# Designing a Minibinder Against a Phosphohistidine Phosphatase

The target is a phosphohistidine phosphatase from Sphingobacteriaceae, and the sequence used here may represent just one domain of the protein.

Target sequence: MILEVGANKEITMIKDLFLIRHAESNHPSGVKDFDRPLNDKGYMEAREMSDKLANYKLQPELLISSPAKRALSTATIFAEKLHIPAHQIQPENMIYEANASLLLPIINYLPEQYNRVALFGHNPGITEFAGYLSGTYIRNIPTAGIIHIRFTTEWKMISAGSGEIKWEAST

The starting design is a helical minibinder of 73 residues.

Starting binder sequence: QIPKEFLTEENIKLFKKQVKIIEKELDKGNEKFKEILKKIRKNLGEENEEFLEIFSFSLYQVFAYLVEKRREQ

This is the structural model for those sequences.
């Protein structure tokens, strides 16, 4: 979002990041971690939390997700509720098992045309990342939990402590 | 985990100084930590973005550890 300020037509960039932890998953024997599916509670969590985001004052325009089954399944449920076509969910391999230092470049290289982006990821990395970006201690993001962080910079300039938490939601 | 190329005597001393500040003022929590991050960014600026990023991430990990440790008391 671009804001005009004052008589000098100064433009301030507003970027909104929604950090979303995948919903609760199953642990069936013989299934690789990457392929673990959501359980019944996880589907209900994702539906409930996607409803909350759909009723929030701002919604993401781009969804990026870990390619792990549980994260993509969560993102798909959100995309349906938000009326975002499924092909607009962008899988990003680097999110899988990433810590905060690996997540930062993903955010820094986001296309500047998008101003509101959701990232679907995993703990502990996504909780660490939210804390790192905001400079705020965050103990835990629960499954399907959402943290909205706002920045007044371009994506490429986002760094430690540069964001402000605007909203936290959980089931 | 700070990469070995950043473990100079100067950098270790700077890091330990910031950790001491964080420990001493832990009761001020998030506001003090955000203040520390802003000062580090201003002082280091664009001179070494990789170092700034690694330093800041390592400090956040220490801050989070200390907050959690205090809660366990």
């Amino acid at each position: 979002m671009i804001l005009e300020v004052g008589a000098n037509k100064e433009i301030t960039m507003i970027k909104d990041l929604f950090l979303i932890r995948h919903a609760e998953s199953n642990h069936p024997s013989g299934v690789k971690d990457f392929d673990r599916p959501l359980n019944d509670k996880g589907y209900m969590e994702a539906r409930e939390m996607s409803d909350k985001l759909a009723n929030y004052k701002l919604q993401p325009e781009l969804l990026i997700s870990s390619p792990a089954k549980r994260a993509l399944s969560t993102a798909t449920i959100f995309a349906e509720k938000l009326h975002i076509p499924a092909h607009q969910i962008q899988p990003e391999n680097m999110i899988y098992e990433a810590n905060a230092s690996l997540l930062l470049p993903i955010i820094n290289y986001l296309p500047e045309q998008y101003n509101r982006v959701a990232l679907f990821g995993h703990n502990p990395g996504i909780t660490e990342f939210a804390g790192y970006l905001s400079g705020t201690y965050i103990r835990n993001i629960p499954t399907a939990g959402i943290i909205h962080i706002r920045f007044t910079t371009e994506w490429k300039m986002i760094s430690a402590g540069s964001g402000e938490i605007k909203w936290e939601a959980s089931t | 985990q700070i990469p070995k190329e950043f473990l100079t005597e100067e950098n270790i001393k700077l890091f330990k100084k910031q950790v001491k500040i964080i420990e001493k003022e832990l009761d001020k929590g998030n506001e003090k930590f955000k203040e520390i991050l802003k000062k580090i960014r201003k002082n280091l600026g664009e001179e070494n973005e990789e170092f700034l990023e690694i330093f800041s991430f390592s400090l956040y990990q220490v801050f989070a550890y200390l907050v959690e440790k205090r809660r366990e008391q």

The site on the target combines a helical surface, which includes Ala100, Ser101, Glu128, Gly131 and Tyr132, with loops that carry Gly135, Thr136, Tyr137 and Ala160. The binder approaches it mainly through its second and third helices.

All structures and effects on binding described here are computed, reflecting a model's assessment of the interface rather than any measurement. Each design is made from, and compared with, the parent sequence, meaning the best design up to that point. Replacements are always in the binder.

## Design 1: Phe33Gln

Replacing Phe33, in the second helix, with glutamine is predicted to make binding much worse. In the parent sequence the phenyl ring lies against the target's Gly135, whereas the variant has no reliable bound structure. Glycine has no side chain, so it leaves its backbone exposed to a flat ring. A flexible, polar amide is probably a poor cover for such a surface, and Phe33 stays.

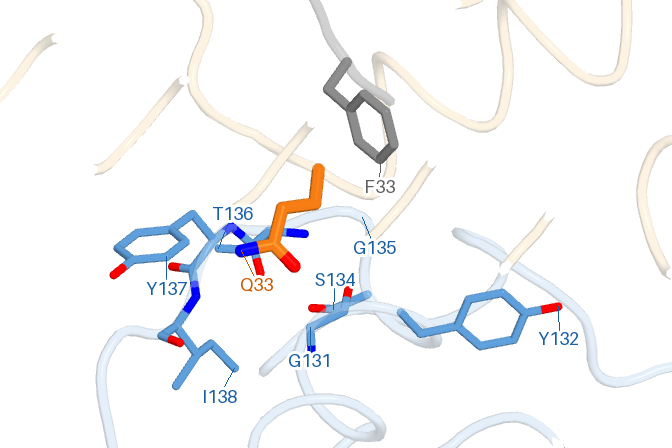
Phe33Gln overlaid on the parent pose near Gly135 and its neighbors, with the old side chain in gray, the new one in orange and target residues in blue. In every panel, a dashed line is a polar contact in that particular model; some don't hold up in repeat predictions, and the text doesn't count them.

## Design 2: Ala64Leu

Ala64Leu, in the third helix, is computed to be strongly unfavorable. The alanine methyl group touches the target's Tyr137, and with leucine in its place the model cannot position the binder with confidence. A larger hydrophobic group helps only where there is room for it, and here the helix may sit too close to the tyrosine ring. The replacement is dropped.

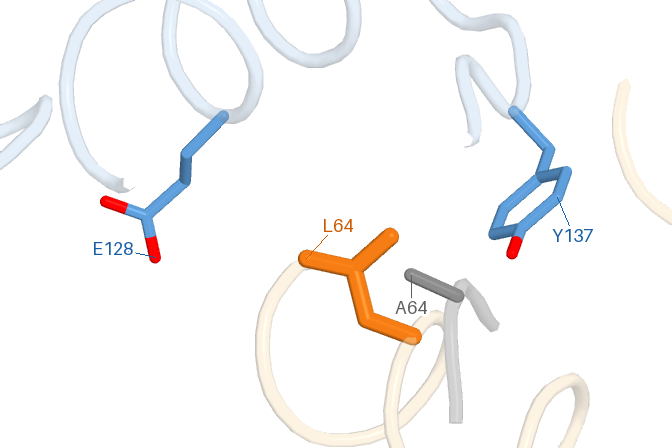
Ala64Leu with the target's Glu128 and Tyr137.

## Design 3: Phe57Gln

With glutamine at position 57 of the third helix, the binder is far less likely to bind, by the model. Phe57 rests against Ala100 and Tyr132 of the target, and no dependable pose remains after the change. The likely cost is that of putting an amide against a largely nonpolar patch, where it gives up water without finding hydrogen-bond partners. The parent sequence is unchanged.

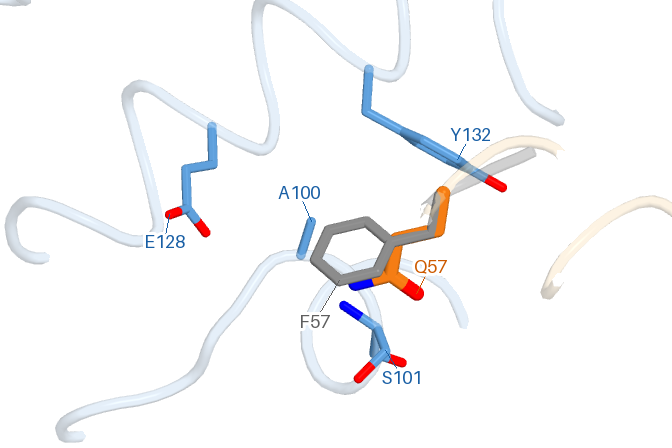
Phe57Gln with the target's Ala100, Ser101, Glu128 and Tyr132.

## Design 4: Tyr60Arg

The Tyr60Arg design is predicted to bind much worse. Tyr60 extends from the third helix across the target's Glu128, Gly131 and Tyr132. Although arginine could in principle pair with the glutamate, the model finds no convincing complex. This suggests that a broad aromatic ring fitted over the glycine is worth more here than a complementary charge, and the tyrosine is retained.

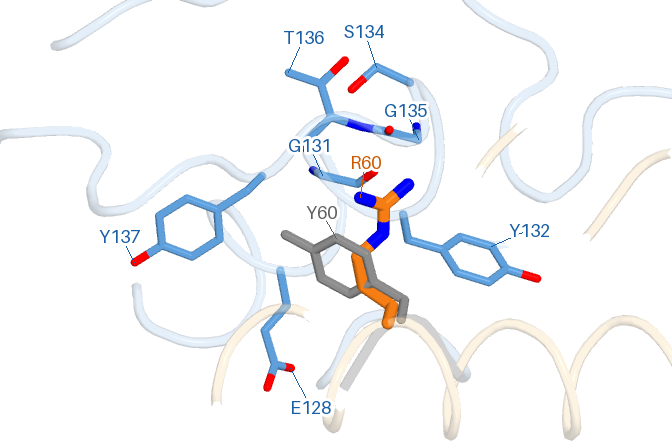
Tyr60Arg overlaid on the parent pose, with target residues including Glu128, Gly131 and Tyr132.

## Design 5: Glu68Arg

The charge reversal Glu68Arg, farther along the third helix, is computed to be unfavorable. Glu68 forms a hydrogen bond with the target's Tyr137, while the arginine variant's placement is uncertain. Arginine cannot accept a hydrogen bond as a carboxylate does. It may also add repulsion in a region where the binder's Arg71 already lies near the target's Arg139. Glu68 is kept.

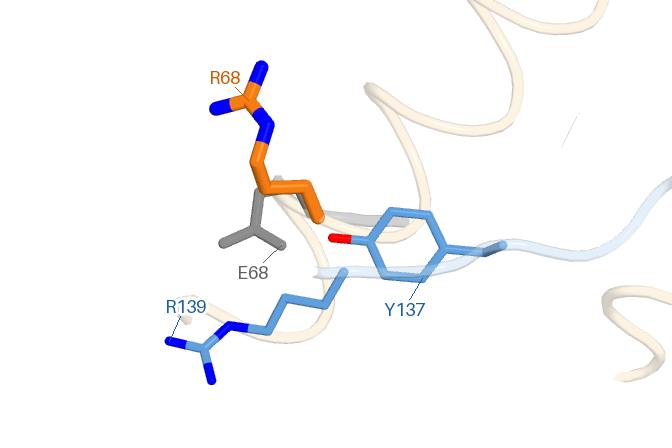
Glu68Arg with the target's Tyr137 and Arg139.

## Design 6: Gln61Arg

Gln61Arg, also in the third helix, yields a design that is predicted to bind better. The glutamine only grazes the target's Glu128, but the arginine forms a salt bridge with it. Greater reach and a positive charge plausibly turn a marginal contact into a useful one, while the neighboring Tyr60 remains available for packing. This design becomes the parent sequence.

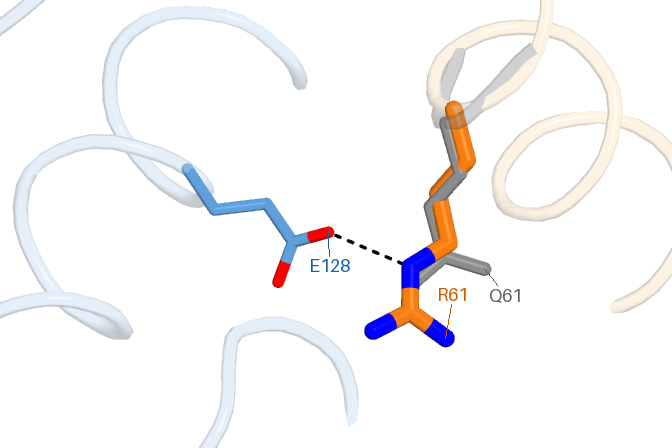
Gln61Arg with the target's Glu128.

## Design 7: Arg61Asp

Aspartate in place of the new Arg61 makes the design much less likely to bind, by the model. The salt bridge to the target's Glu128 is no longer possible, and the prediction settles on no clear pose. Together, arginine, glutamine and aspartate rank in the order expected opposite an acidic residue: positive, then neutral, then negative. Arg61 is carried forward.

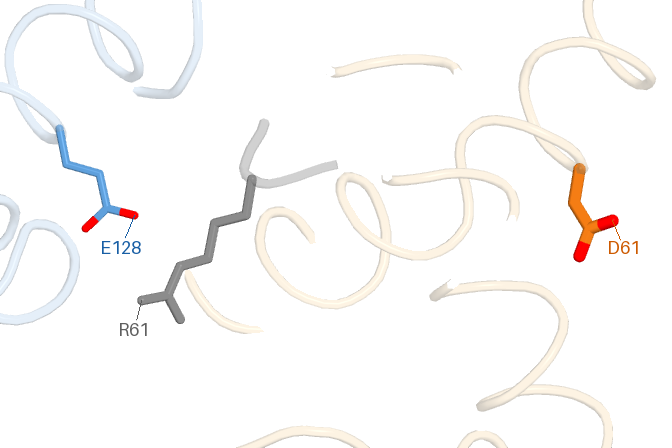
Arg61Asp overlaid on the parent pose beside the target's Glu128.

## Design 8: Phe33Tyr

The model rates Phe33Tyr as highly unfavorable. Tyrosine preserves the ring that covers the target's Gly135 and adds only a hydroxyl group, yet the binder can no longer be docked reliably. Aromatic character alone is evidently insufficient. The hydroxyl may lack space or a polar partner, though the contacts do not reveal which. Phenylalanine remains.

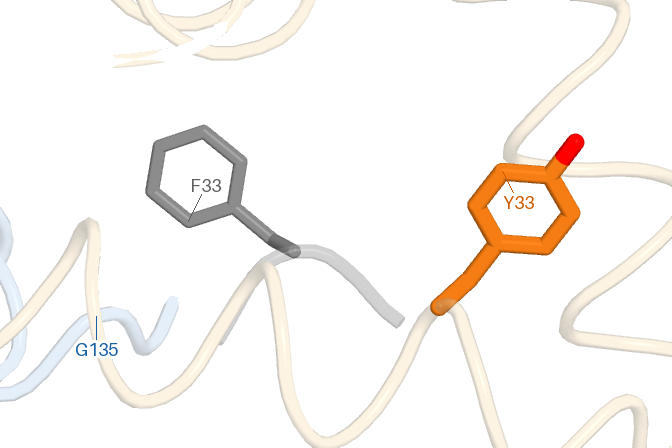
Phe33Tyr overlaid on the parent pose beside the target's Gly135.

## Design 9: Phe33His/Ala64Glu

The double replacement Phe33His/Ala64Glu is predicted to bind far worse. Histidine offers a smaller, more polar ring where Phe33 meets the target's Gly135, and glutamate brings bulk and charge where Ala64 meets the target's Tyr137. No trustworthy pose results. Either change could be responsible, since both positions have already proved sensitive, and neither is adopted.

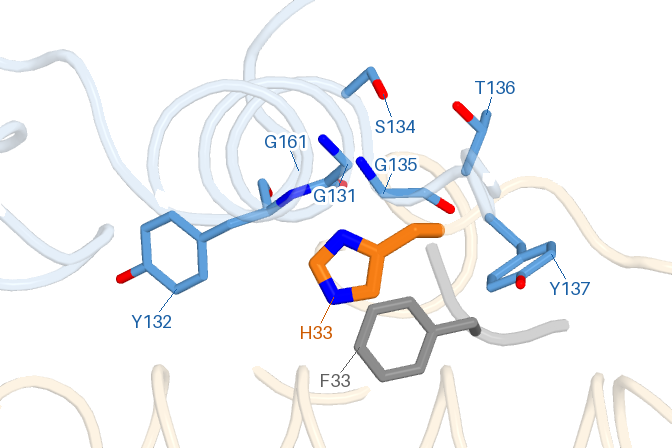
The Phe33His replacement overlaid on the parent pose, with target residues including Tyr132, Gly135 and Gly161.

## Design 10: Phe33Met

With Phe33Met, binding is again much less likely, by the model. The parent's contact with the target's Gly135 gives way to an ill-defined complex. Because methionine is nonpolar and fairly close to phenylalanine in size, hydrophobicity alone seems not to be enough either. The rigid, flat shape of the phenyl ring probably matters, and the parent sequence stands.

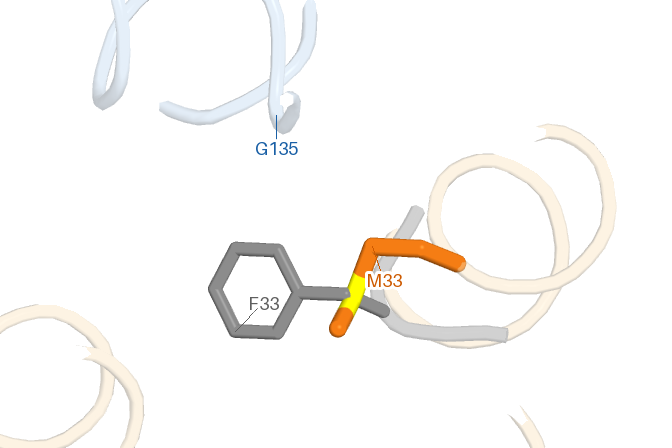
Phe33Met overlaid on the parent pose beside the target's Gly135.

## Design 11: Lys13Arg/Phe57Ile

Taken together, the replacements in Lys13Arg/Phe57Ile are computed to be favorable. Position 13, in the first helix, makes no persistent contact with the target as either lysine or arginine. Ile57 touches the target's Ala100, Glu128 and Tyr132, just as Phe57 does in the current parent sequence.

Position 57 therefore does not need a ring, and the contrast with glutamine suggests that it does prefer a nonpolar group. The unchanged contacts do not explain the gain, however, and it cannot be assigned to either replacement alone. Both enter the parent sequence.

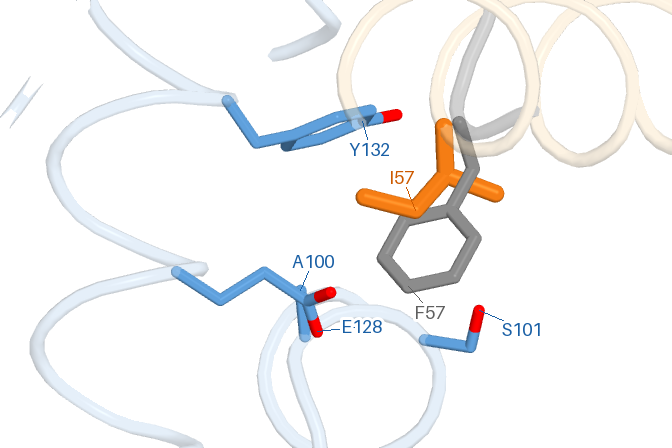
The Phe57Ile replacement with the target's Ala100, Ser101, Glu128 and Tyr132.

## Design 12: Lys32Ser

Lys32Ser, in the loop just before the second helix, is predicted to bind much better. The lysine has no lasting contact with the target, and the serine merely brushes Gly135. The larger changes occur nearby. The backbones of the binder's Phe33 and Lys34 now form hydrogen bonds with the backbone of the target's Gly135, and Lys34 also rests against the target's Gly161.

In exchange, the binder's Asn30 loses its contact with Thr136 and its hydrogen bond to the Tyr137 backbone, and the binder's Arg41 loses its hydrogen bond to Ser159. One interpretation is that the small serine lets the start of the helix settle against the target loop, where backbone pairing outweighs these losses. Ser32 joins the parent sequence.

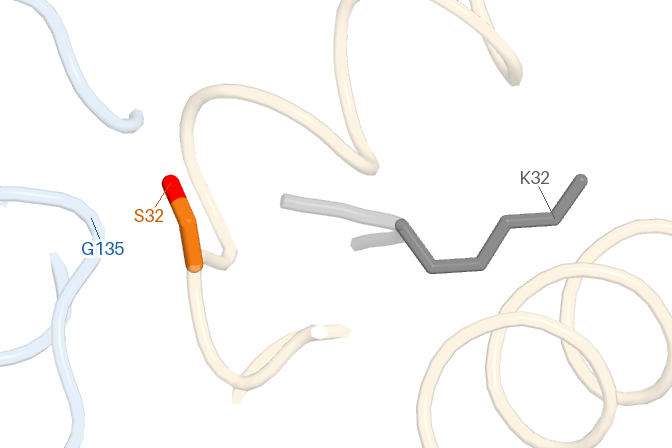
Lys32Ser near the target's Gly135, with the previous binder overlaid on the new pose.

## Design 13: Phe33Trp

Enlarging the ring through Phe33Trp is computed to be very unfavorable. Tryptophan nevertheless keeps both the packing against the target's Gly135 and the backbone hydrogen bond to it, so the contacts do not account for the outcome. The bulkier indole may simply fit less well, in keeping with a position suited closely to phenylalanine. The replacement is discarded.

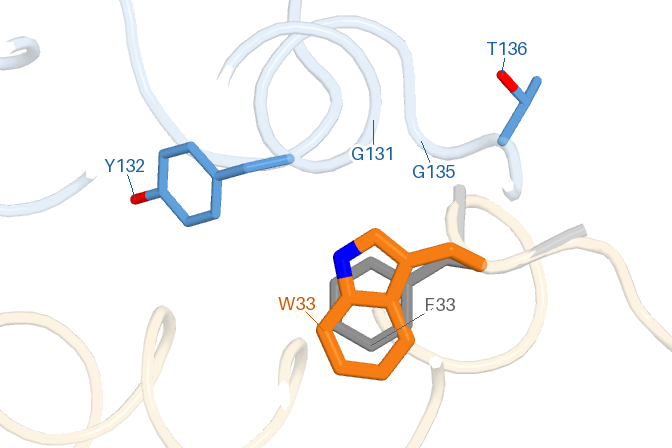
Phe33Trp with the target's Gly131, Tyr132, Gly135 and Thr136.

## Design 14: Phe33Lys/Tyr60Glu

The Phe33Lys/Tyr60Glu design is far less likely to bind, by the model. In the parent sequence, Phe33 covers the target's Gly135, while Tyr60 spans Glu128, Gly131 and Tyr132 and forms a hydrogen bond with the Thr136 backbone. With both rings exchanged for charged chains, no credible complex emerges. Lost packing is a likely cause, and Glu60 may also repel the target's Glu128, but the effects cannot be separated. Both aromatic residues stay.

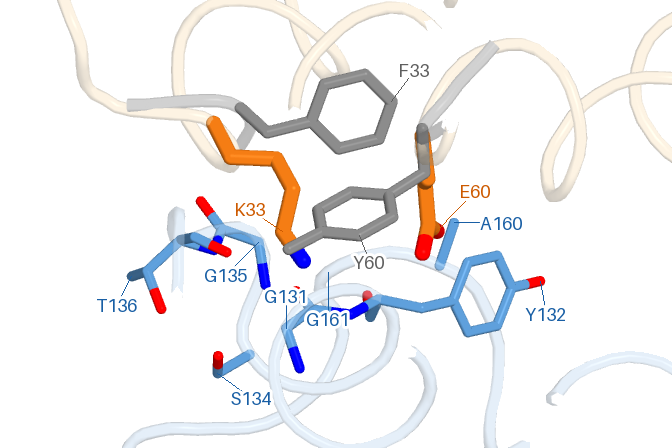
Phe33Lys/Tyr60Glu overlaid on the parent pose, with target residues including Gly131, Tyr132, Gly135 and Thr136.

## Design 15: Ile57Ala

Ile57Ala is predicted to bind about as well as the parent sequence. Isoleucine now touches the target's Ala100, Ser101 and Tyr132, and alanine keeps the latter two while losing Ala100. The binder's Arg61 also loses its packing contact with the target's Glu128. Since alanine is tolerated here and glutamine was not, albeit in an earlier parent, nonpolar character appears to matter more than size. With no predicted gain, Ile57 is retained.

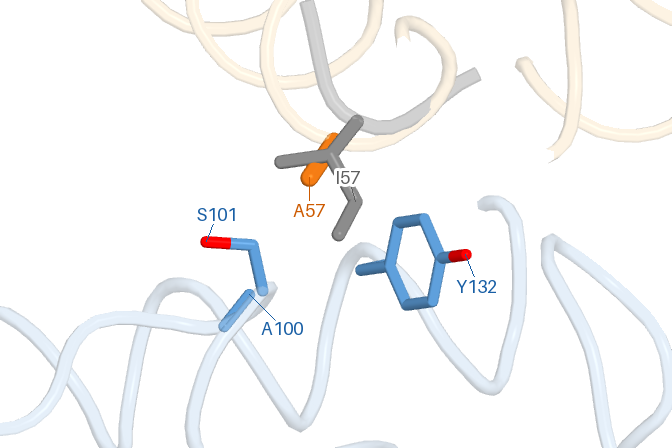
Ile57Ala with the target's Ala100, Ser101 and Tyr132.

## What the Target Asks of a Binder

The best design overall is design 12, which carries Lys13Arg/Lys32Ser/Phe57Ile/Gln61Arg. It is predicted to bind far better than the starting design, and its interface is modelled with confidence.

Final binder sequence: QIPKEFLTEENIRLFKKQVKIIEKELDKGNESFKEILKKIRKNLGEENEEFLEIFSISLYRVFAYLVEKRREQ

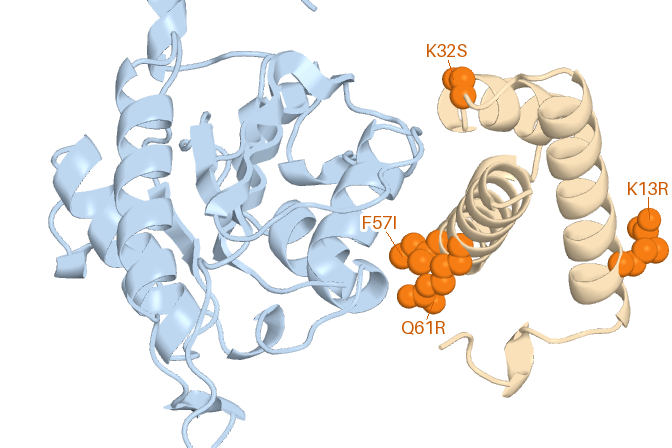
The final complex, with the target in pale blue, the binder in pale orange and the side chains that differ from the start as orange spheres.

The predictions favor a binder that lays aromatic rings over the target's exposed glycines, with Phe33 against Gly135 and Tyr60 across Gly131 and its neighbors. Position 33 is especially exacting, since even tyrosine, tryptophan and methionine are computed to be poor substitutes. Next to it, serine is preferred to lysine at position 32, apparently because it allows the backbone of binder residues 33 and 34 to pair with the target's Gly135.

Along the third helix, the model favors a nonpolar residue of almost any tested size at position 57, facing Tyr132, and a positive arginine at position 61, facing Glu128. Around the target's Tyr137, it prefers a small alanine at position 64 and glutamate over arginine at position 68. The binder's Phe63, Val67 and Arg71 also surround that tyrosine, while Leu37 meets the target's Ala160 and Ser56 forms a hydrogen bond with Tyr132, although none of these positions is varied here.

The changes to avoid, according to the predictions, are replacing the ring at position 33 or 60, placing a polar amide at 57, adding bulk at 64, and introducing negative charge at 61 or positive charge at 68.